The target is a carrier domain-containing protein from Streptomyces.

Target sequence: MEAQEEIERWVLSVCEKIGLRAADVNADFFEAGGNSLAAMKIISQAEETFGEDALPPDDLFSRSTVREIAACILANSGRAPVTSES

Starting antibody Fv, with heavy (HC) and light (LC) chains each numbered sequentially: VH: QVQLVQSGAEVKKPGASVKVSCRASGYTSTRYGISWVRQAPGQGLEWMGWISLYNGNTDYSQKLQGRVTMTTDTSTNTVYMELRTLQSDDTAVYYCARFIGFFDDILFFYMSGVWGQGTTVTVSS VL: DVVMTQSPLSLPVTLGQPASISCRSSQSLVHLDGKNYLNWFQQGPGQSPRRLIYKASLRSSGVPDRFSGSGSGTDFTLKISRVEAEDVGVYYCMQDVQLPFTFGGGTKVEIK

Modelled complex:
């Protein structure tokens, strides 16, 4: 509950850092001015903070509101078991 | 979990062609491509080219241009790499590896950690 | 093409001790997003390459934290904080900032 809201605030802060104006969690990343460069910046930041594949490009293009991005990160980050290869 | 499963080993004579398959199994993104990388015995890794499963675009290394063709079958999530006019120095293990990117504007591409098991191709008279 | 140069070519190591591998590129690996697109792979005998590090410093899933990557621009380092027996093999750096993707010549790590 608070994890989703925490990630939403993180997404908003990243949007601000990369120069997008996203007013709230309903803002759409691409309508706020996001392009492929901005997308790679937020994807890289998400992987840095939450781990590999935290925000896949397909998911960002498909579900691109701040709320949806945060939900994607939550679903992918640390909640899924890390599978050891043997 | 995504795995790349390649076709089995091949023994060919000089002048022949080889076609190696690489099939993605498990759940996969619709925006990815396959790079091919080969490794001759006792040698390092050499990038051969790539193909996008999203739109079918290809780019081949200059060394292999004209001898290599990569194709897709999206209904089976399979990529094929065909190398023609084989010579003995084409003897190598051939790997497929997934890469990810934004295929609409082709600005960013990067390799993922998903590699196939390798396919040994031996070219001998 | 971006030329990738590794050193050393051969690195004998002692179990439990640190090890370090260098990679230098002929051009900056900084992409438009400000990140360095430099990867480290390990290839054990008879195995496919396994990615350890991507974007210069990010560990791939399942890679032990004794592996770390650092560097920027044209100079990069892979460090193993405490070498284990399973760490033997050939290590390659690779750039994916521009096509064609290019690999370093490899560093063979073996237990002495």
């Amino acid at each position: 509950m608070e994890a989703q809201e925490e990630i939403e605030r993180w997404v908003l802060s990243v949007c601000e850092k990369i120069g997008l104006r996203a007013a709230d969690v309903n803002a759409d990343f691409f309508e706020a001015g996001g392009n492929s460069l901005a997308a790679m910046k937020i994807i890289s930041q998400a992987e840095e903070t939450f781990g590999e594949d935290a925000l896949p490009p397909d998911d960002l293009f498909s579900r691109s509101t701040v709320r949806e991005i945060a939900a994607c990160i939550l679903a992918n980050s640390g909640r899924a078991p890390v599978t050891s290869e043997s | 979990q995504v795995q790349l499963v390649q076709s089995g080993a091949e023994v060919k004579k000089p002048g022949a062609s080889v076609k190696v398959s690489c099939r993605a199994s498990g759940y996969t993104s619709t925006r990815y491509g396959i790079s091919w990388v080969r490794q001759a015995p006792g040698q390092g890794l050499e990038w051969m080219g790539w193909i996008s499963l999203y739109n079918g675009n290809t780019d081949y290394s200059q060394k292999l241009q004209g001898r290599v063709t990569m194709t897709t079958d999206t209904s089976t999530n399979t990529v094929y790499m065909e190398l023609r006019t084989l010579q003995s120095d084409d003897t190598a293990v051939y790997y497929c590896a997934r890469f990810i990117g934004f295929f609409d504007d082709i600005l960013f591409f990067y390799m993922s950690g998903v590699w196939g098991q390798g396919t040994t191709v031996t070219v001998s008279s | 093409d971006v030329v990738m140069t590794q050193s050393p070519l051969s690195l004998p190591v002692t179990l439990g001790q640190p090890a370090s591998i260098s990679c230098r590129s002929s051009q900056s690996l900084v992409h438009l997003d400000g990140k360095n697109y430099l990867n480290w792979f390990q290839q054990g005998p008879g195995q496919s390459p396994r990615r350890l590090i991507y974007k210069a410093s990010l560990r791939s899933s399942g890679v032990p934290d004794r592996f770390s990557g650092s560097g920027s621009g044209t100079d990069f380092t892979l460090k193993i904080s405490r070498v284990e027996a399973e760490d033997v093999g050939v290590y390659y750096c690779m750039q994916d900032v521009q096509l064609p993707f290019t690999f370093g010549g490899g560093t063979k790590v073996e237990i002495k």

All the structures and binding effects that follow come from computation, and none has been measured.

## HC positions 31 and 99

The first mutant combines HC R31→F and HC F99→L, and the modelled interaction gets stronger. In CDR-H1, the arginine lay against target D58 and F61 and formed a salt bridge with D58. Phenylalanine gives up that bridge but keeps both neighbours and adds target P57, a plausible partner for a flat, nonpolar ring.

HC position 99, in CDR-H3, has no lasting target contact before or after. This mutant alone cannot divide the credit, and both replacements go forward in the best design so far.

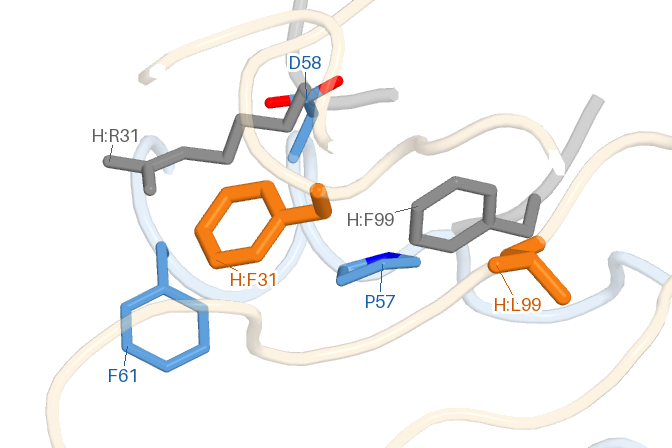
HC R31→F and HC F99→L with target P57, D58 and F61; in the close-ups, old side chains are gray, new ones orange and target residues blue. In every panel, a dashed line is a polar contact in that particular model; the text goes by what most predictions agree on, which may be fewer bonds.

## HC position 106

With HC I106→Y, predicted binding is about unchanged. This CDR-H3 isoleucine only grazes target S36, and the tyrosine finds no stable partner, so its extra bulk apparently goes unused. We keep isoleucine.

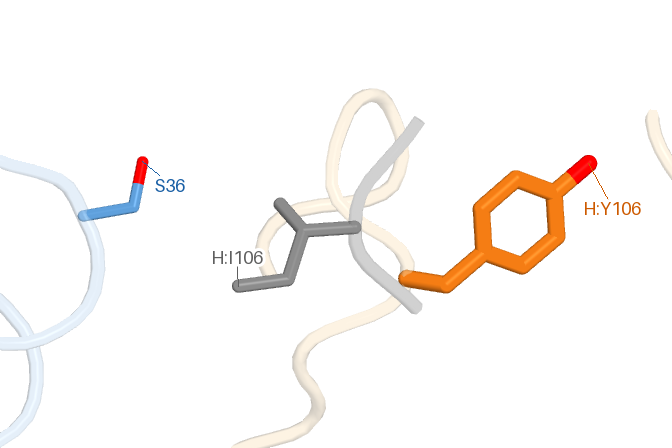
HC I106→Y beside target S36.

## HC position 31

Now we try HC F31→R, leaving HC L99 in place, and get a predicted loss. Arginine recovers the salt bridge with target D58 but lets go of P57 and F61. This isolates position 31 and suggests that covering the nonpolar patch is worth more than pairing with the charge beside it. Phenylalanine stays.

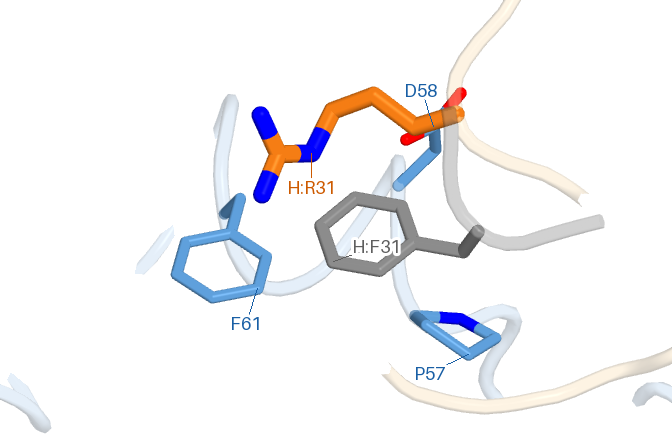
HC F31→R with target P57, D58 and F61.

## LC position 54

The framework replacement LC Y54→K is expected to hurt badly. The tyrosine rests against target E47 and E52 and hydrogen-bonds to E47. Lysine might seem a natural match for glutamates, yet the mutant cannot be placed reliably on the target. Perhaps the ring supplies a shape that a flexible chain cannot, and we retain it.

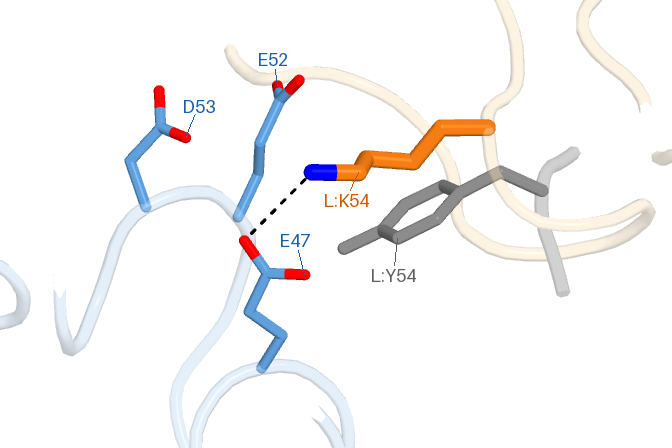
LC Y54→K near target E47, E52 and D53.

## LC position 33

In CDR-L1, LC D33→L brings a large predicted loss. The aspartate makes only glancing contact with target L37, M40, K41 and S44, and the leucine mutant has no dependable bound structure to inspect. Such light contacts do not explain the size of the effect, though a small acidic group may suit the neighbourhood of K41 and S44. Aspartate remains.

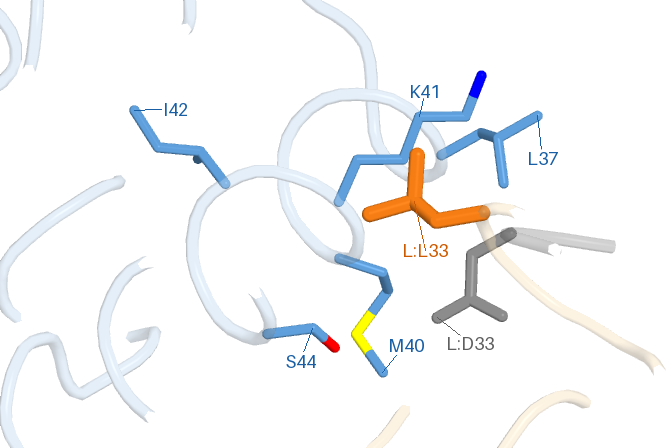
LC D33→L, with the mutant overlaid on the earlier design's pose, near target L37, M40, K41, I42 and S44.

## HC position 102

The HC F102→L mutant is predicted to bind more weakly. This CDR-H3 phenylalanine sits against target S36, M40 and F61. Leucine keeps them all and even adds P57, so the contacts alone do not account for the result. A broad ring may simply fit between methionine and phenylalanine better than a branched chain does. We stay with the ring.

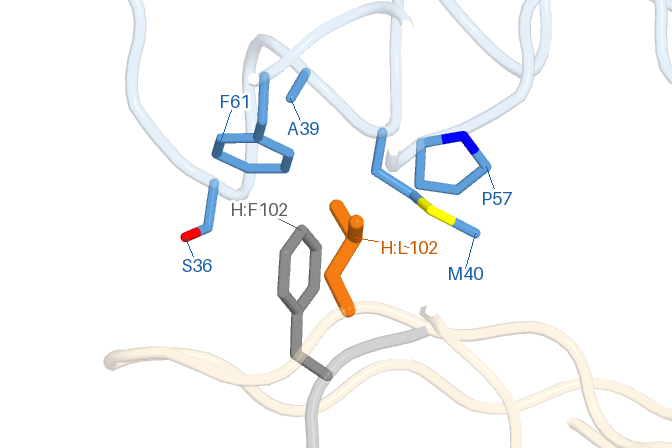
HC F102→L among target S36, A39, M40, P57 and F61.

## LC position 35

Next comes LC K35→R, a predicted gain. The CDR-L1 lysine lies against target S44 and forms a salt bridge with E48. Arginine preserves both and adds a hydrogen bond to Q45, probably because its wider tip can engage more of this helix. This mutant becomes the best design so far.

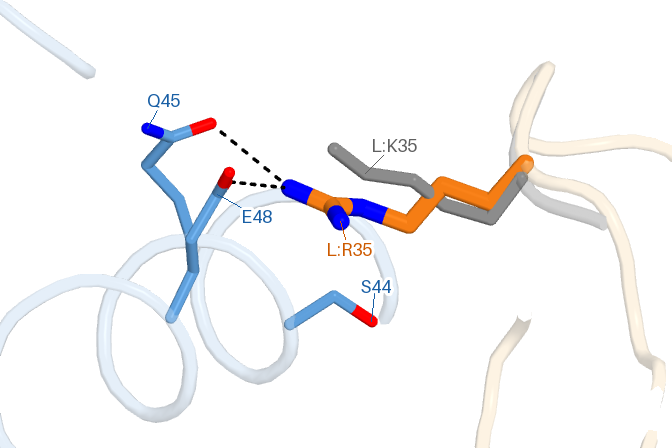
LC K35→R with target S44, Q45 and E48.

## HC position 31, alongside LC R35

When we repeat HC F31→R on this background, the modelled interaction gets much weaker. Arginine touches target D58 and F61, but loses P57 and forms no salt bridge. A nearby hydrogen bond from HC Y27 to target D58 also disappears. Both reversions lose this position's contact with the proline, which supports the case for the ring we are keeping.

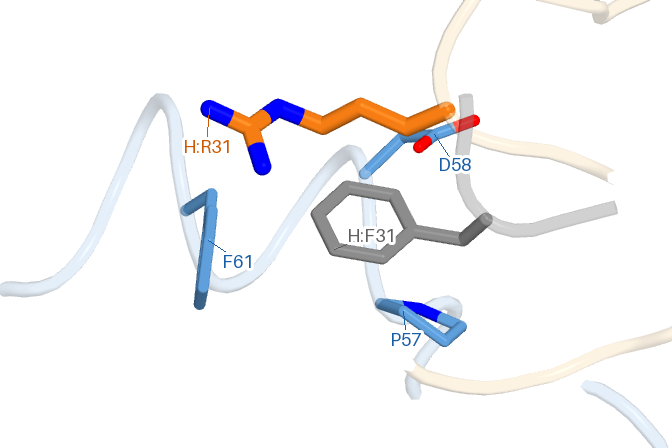
HC F31→R beside target P57, D58 and F61.

## HC position 102, alongside LC R35

Revisiting HC F102→L again gives a predicted loss. Leucine has the same partners as phenylalanine: target S36, M40 and F61. Elsewhere, HC Y27 loses its hydrogen bond to target D58, LC D33 leaves target K41, and LC K55 loses its salt bridge with target E47. The ring may help seat the wider interface, and it stays.

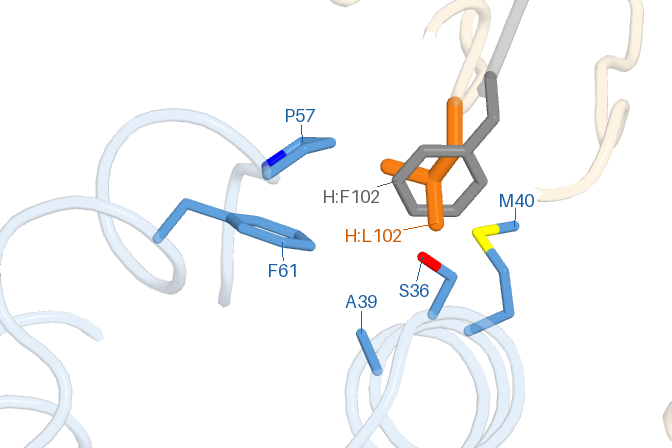
HC F102→L with target S36, A39, M40, P57 and F61.

## HC positions 29 and 108

Together, HC S29→D and HC F108→V are expected to hurt considerably. The CDR-H1 serine hydrogen-bonds to target D58, whereas aspartate loses that bond and puts a negative charge next to another. In CDR-H3, the phenylalanine covers target L37 and M40, while the smaller valine reaches only M40. Either repulsion or lost nonpolar contact could be responsible, and neither replacement is adopted.

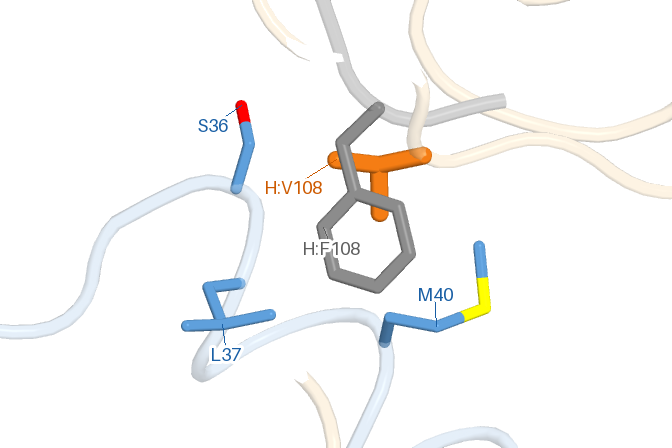
HC F108→V near target S36, L37 and M40.

## HC positions 30 and 108

A mutant carrying HC T30→S and HC F108→Y is predicted to bind more weakly. At HC position 30, in CDR-H1, both threonine and serine merely brush target D58. At HC position 108, tyrosine keeps target M40 but trades L37 for S36. Its hydroxyl may suit that nonpolar spot less well, although we cannot separate the two replacements. Both are dropped.

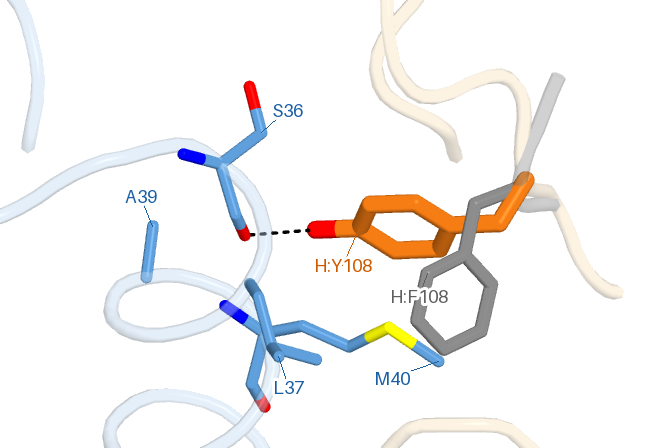
HC F108→Y with target S36, L37, A39 and M40.

## LC position 35, from arginine

With LC R35→F, the modelled interaction gets stronger. The salt bridge to target E48 and the hydrogen bond to Q45 go, but the ring lies across S44, Q45 and E48. Nearby, LC D33 gains contact with target M40 and a hydrogen bond to S44, and LC L58 reaches target E47.

Across lysine, arginine and phenylalanine, coverage of this helix seems to matter more than charge. Even glutamine and glutamate have carbon stems for a ring to rest on. We carry this forward as the best design so far.

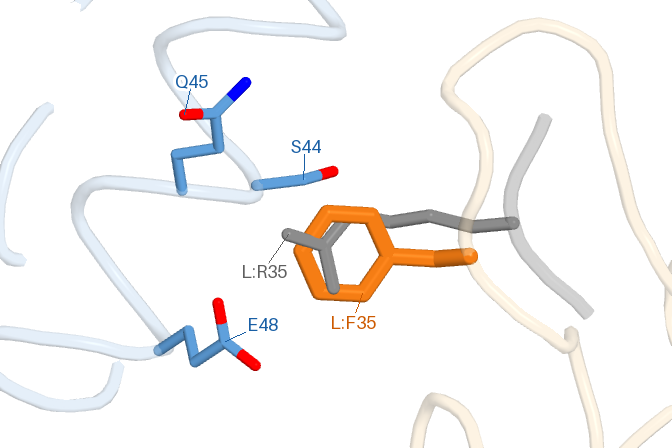
LC R35→F with target S44, Q45 and E48.

## HC position 108

On its own, HC F108→D produces a large predicted loss. Where phenylalanine covered target L37 and M40, aspartate only skims M40, and HC F102 also slips off target F61. A short, charged side chain is probably a poor match for this greasy patch. Every substitute tried here has lost L37, and we keep phenylalanine.

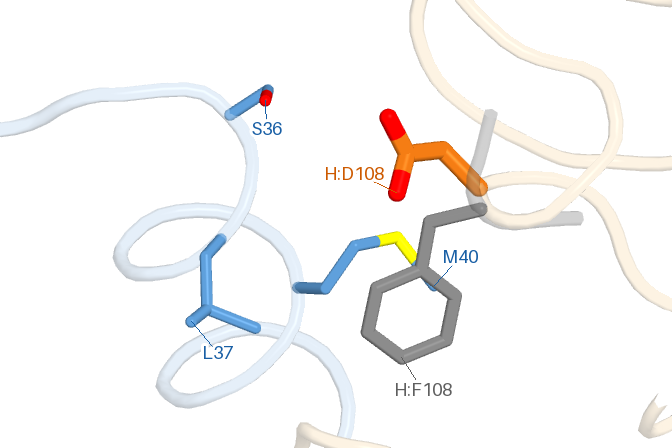
HC F108→D near target S36, L37 and M40.

## HC positions 27 and 29

In CDR-H1, the pair HC Y27→R and HC S29→Y is expected to hurt. Both original residues hydrogen-bond to target D58. The new arginine forms a salt bridge with target D59 instead, and the new tyrosine hardly meets D58. Backbone hydrogen bonds from HC T30 and HC F31 to target D58 appear, but apparently do not compensate. We cannot blame either replacement alone, and take neither.

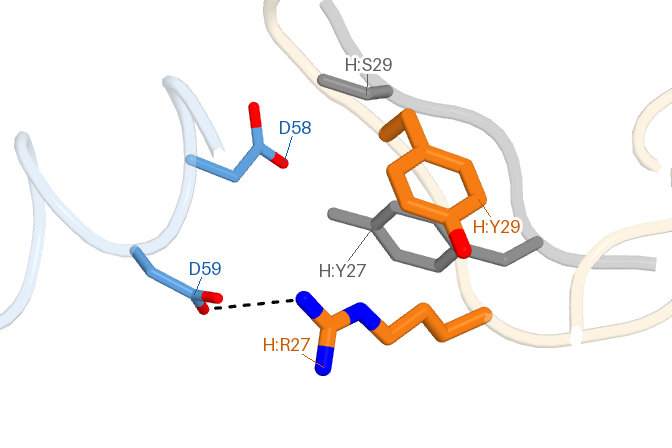
HC Y27→R and HC S29→Y with target D58 and D59.

## HC position 102 and LC position 58

Combining HC F102→Q with LC L58→F makes the modelled interaction weaker. Glutamine keeps target F61 but loses S36 and M40. In CDR-L2, the new phenylalanine touches target E47 and E48, just as leucine did. The earlier leucine mutants at HC position 102 make the lost ring the likelier cause, though this pair does not prove it. Neither replacement is kept.

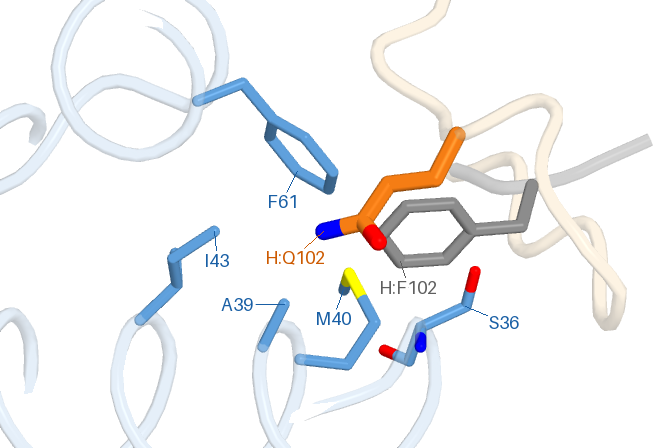
HC F102→Q among target S36, A39, M40, I43 and F61.

## What this target wants

The best design overall carries HC R31→F, HC F99→L and LC K35→F. It is predicted to bind far more tightly than the start, with a confidently modelled interface.

Final sequences: VH: QVQLVQSGAEVKKPGASVKVSCRASGYTSTFYGISWVRQAPGQGLEWMGWISLYNGNTDYSQKLQGRVTMTTDTSTNTVYMELRTLQSDDTAVYYCARLIGFFDDILFFYMSGVWGQGTTVTVSS VL: DVVMTQSPLSLPVTLGQPASISCRSSQSLVHLDGFNYLNWFQQGPGQSPRRLIYKASLRSSGVPDRFSGSGSGTDFTLKISRVEAEDVGVYYCMQDVQLPFTFGGGTKVEIK

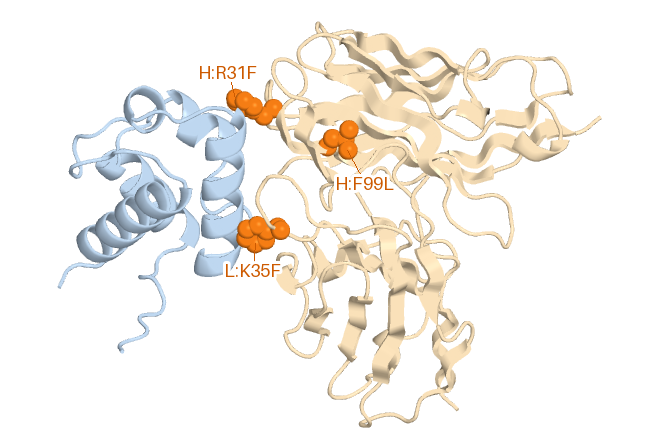
The whole final complex, with the target pale blue, the binder pale orange and side chains that differ from the start as orange spheres.

On the heavy chain, the predictions favor phenylalanine at positions 31, 102 and 108, covering target L37, M40, P57 and F61. Hydroxyl groups on HC Y27 and HC S29 suit target D58, although neither position was tested alone.

On the light chain, they favor a ring at position 35 across target S44, Q45 and E48, aspartate at position 33 beside target K41 and S44, and tyrosine at position 54 against target E47 and E52. LC K55 and LC R51, never varied, supply salt bridges to target E47 and E52 respectively.

The predictions argue against swapping these rings for smaller or charged side chains, making LC position 33 greasy and, less certainly, placing an acid beside target D58. Even next to this target's acidic residues, a well-placed ring is often expected to do more than a positive charge.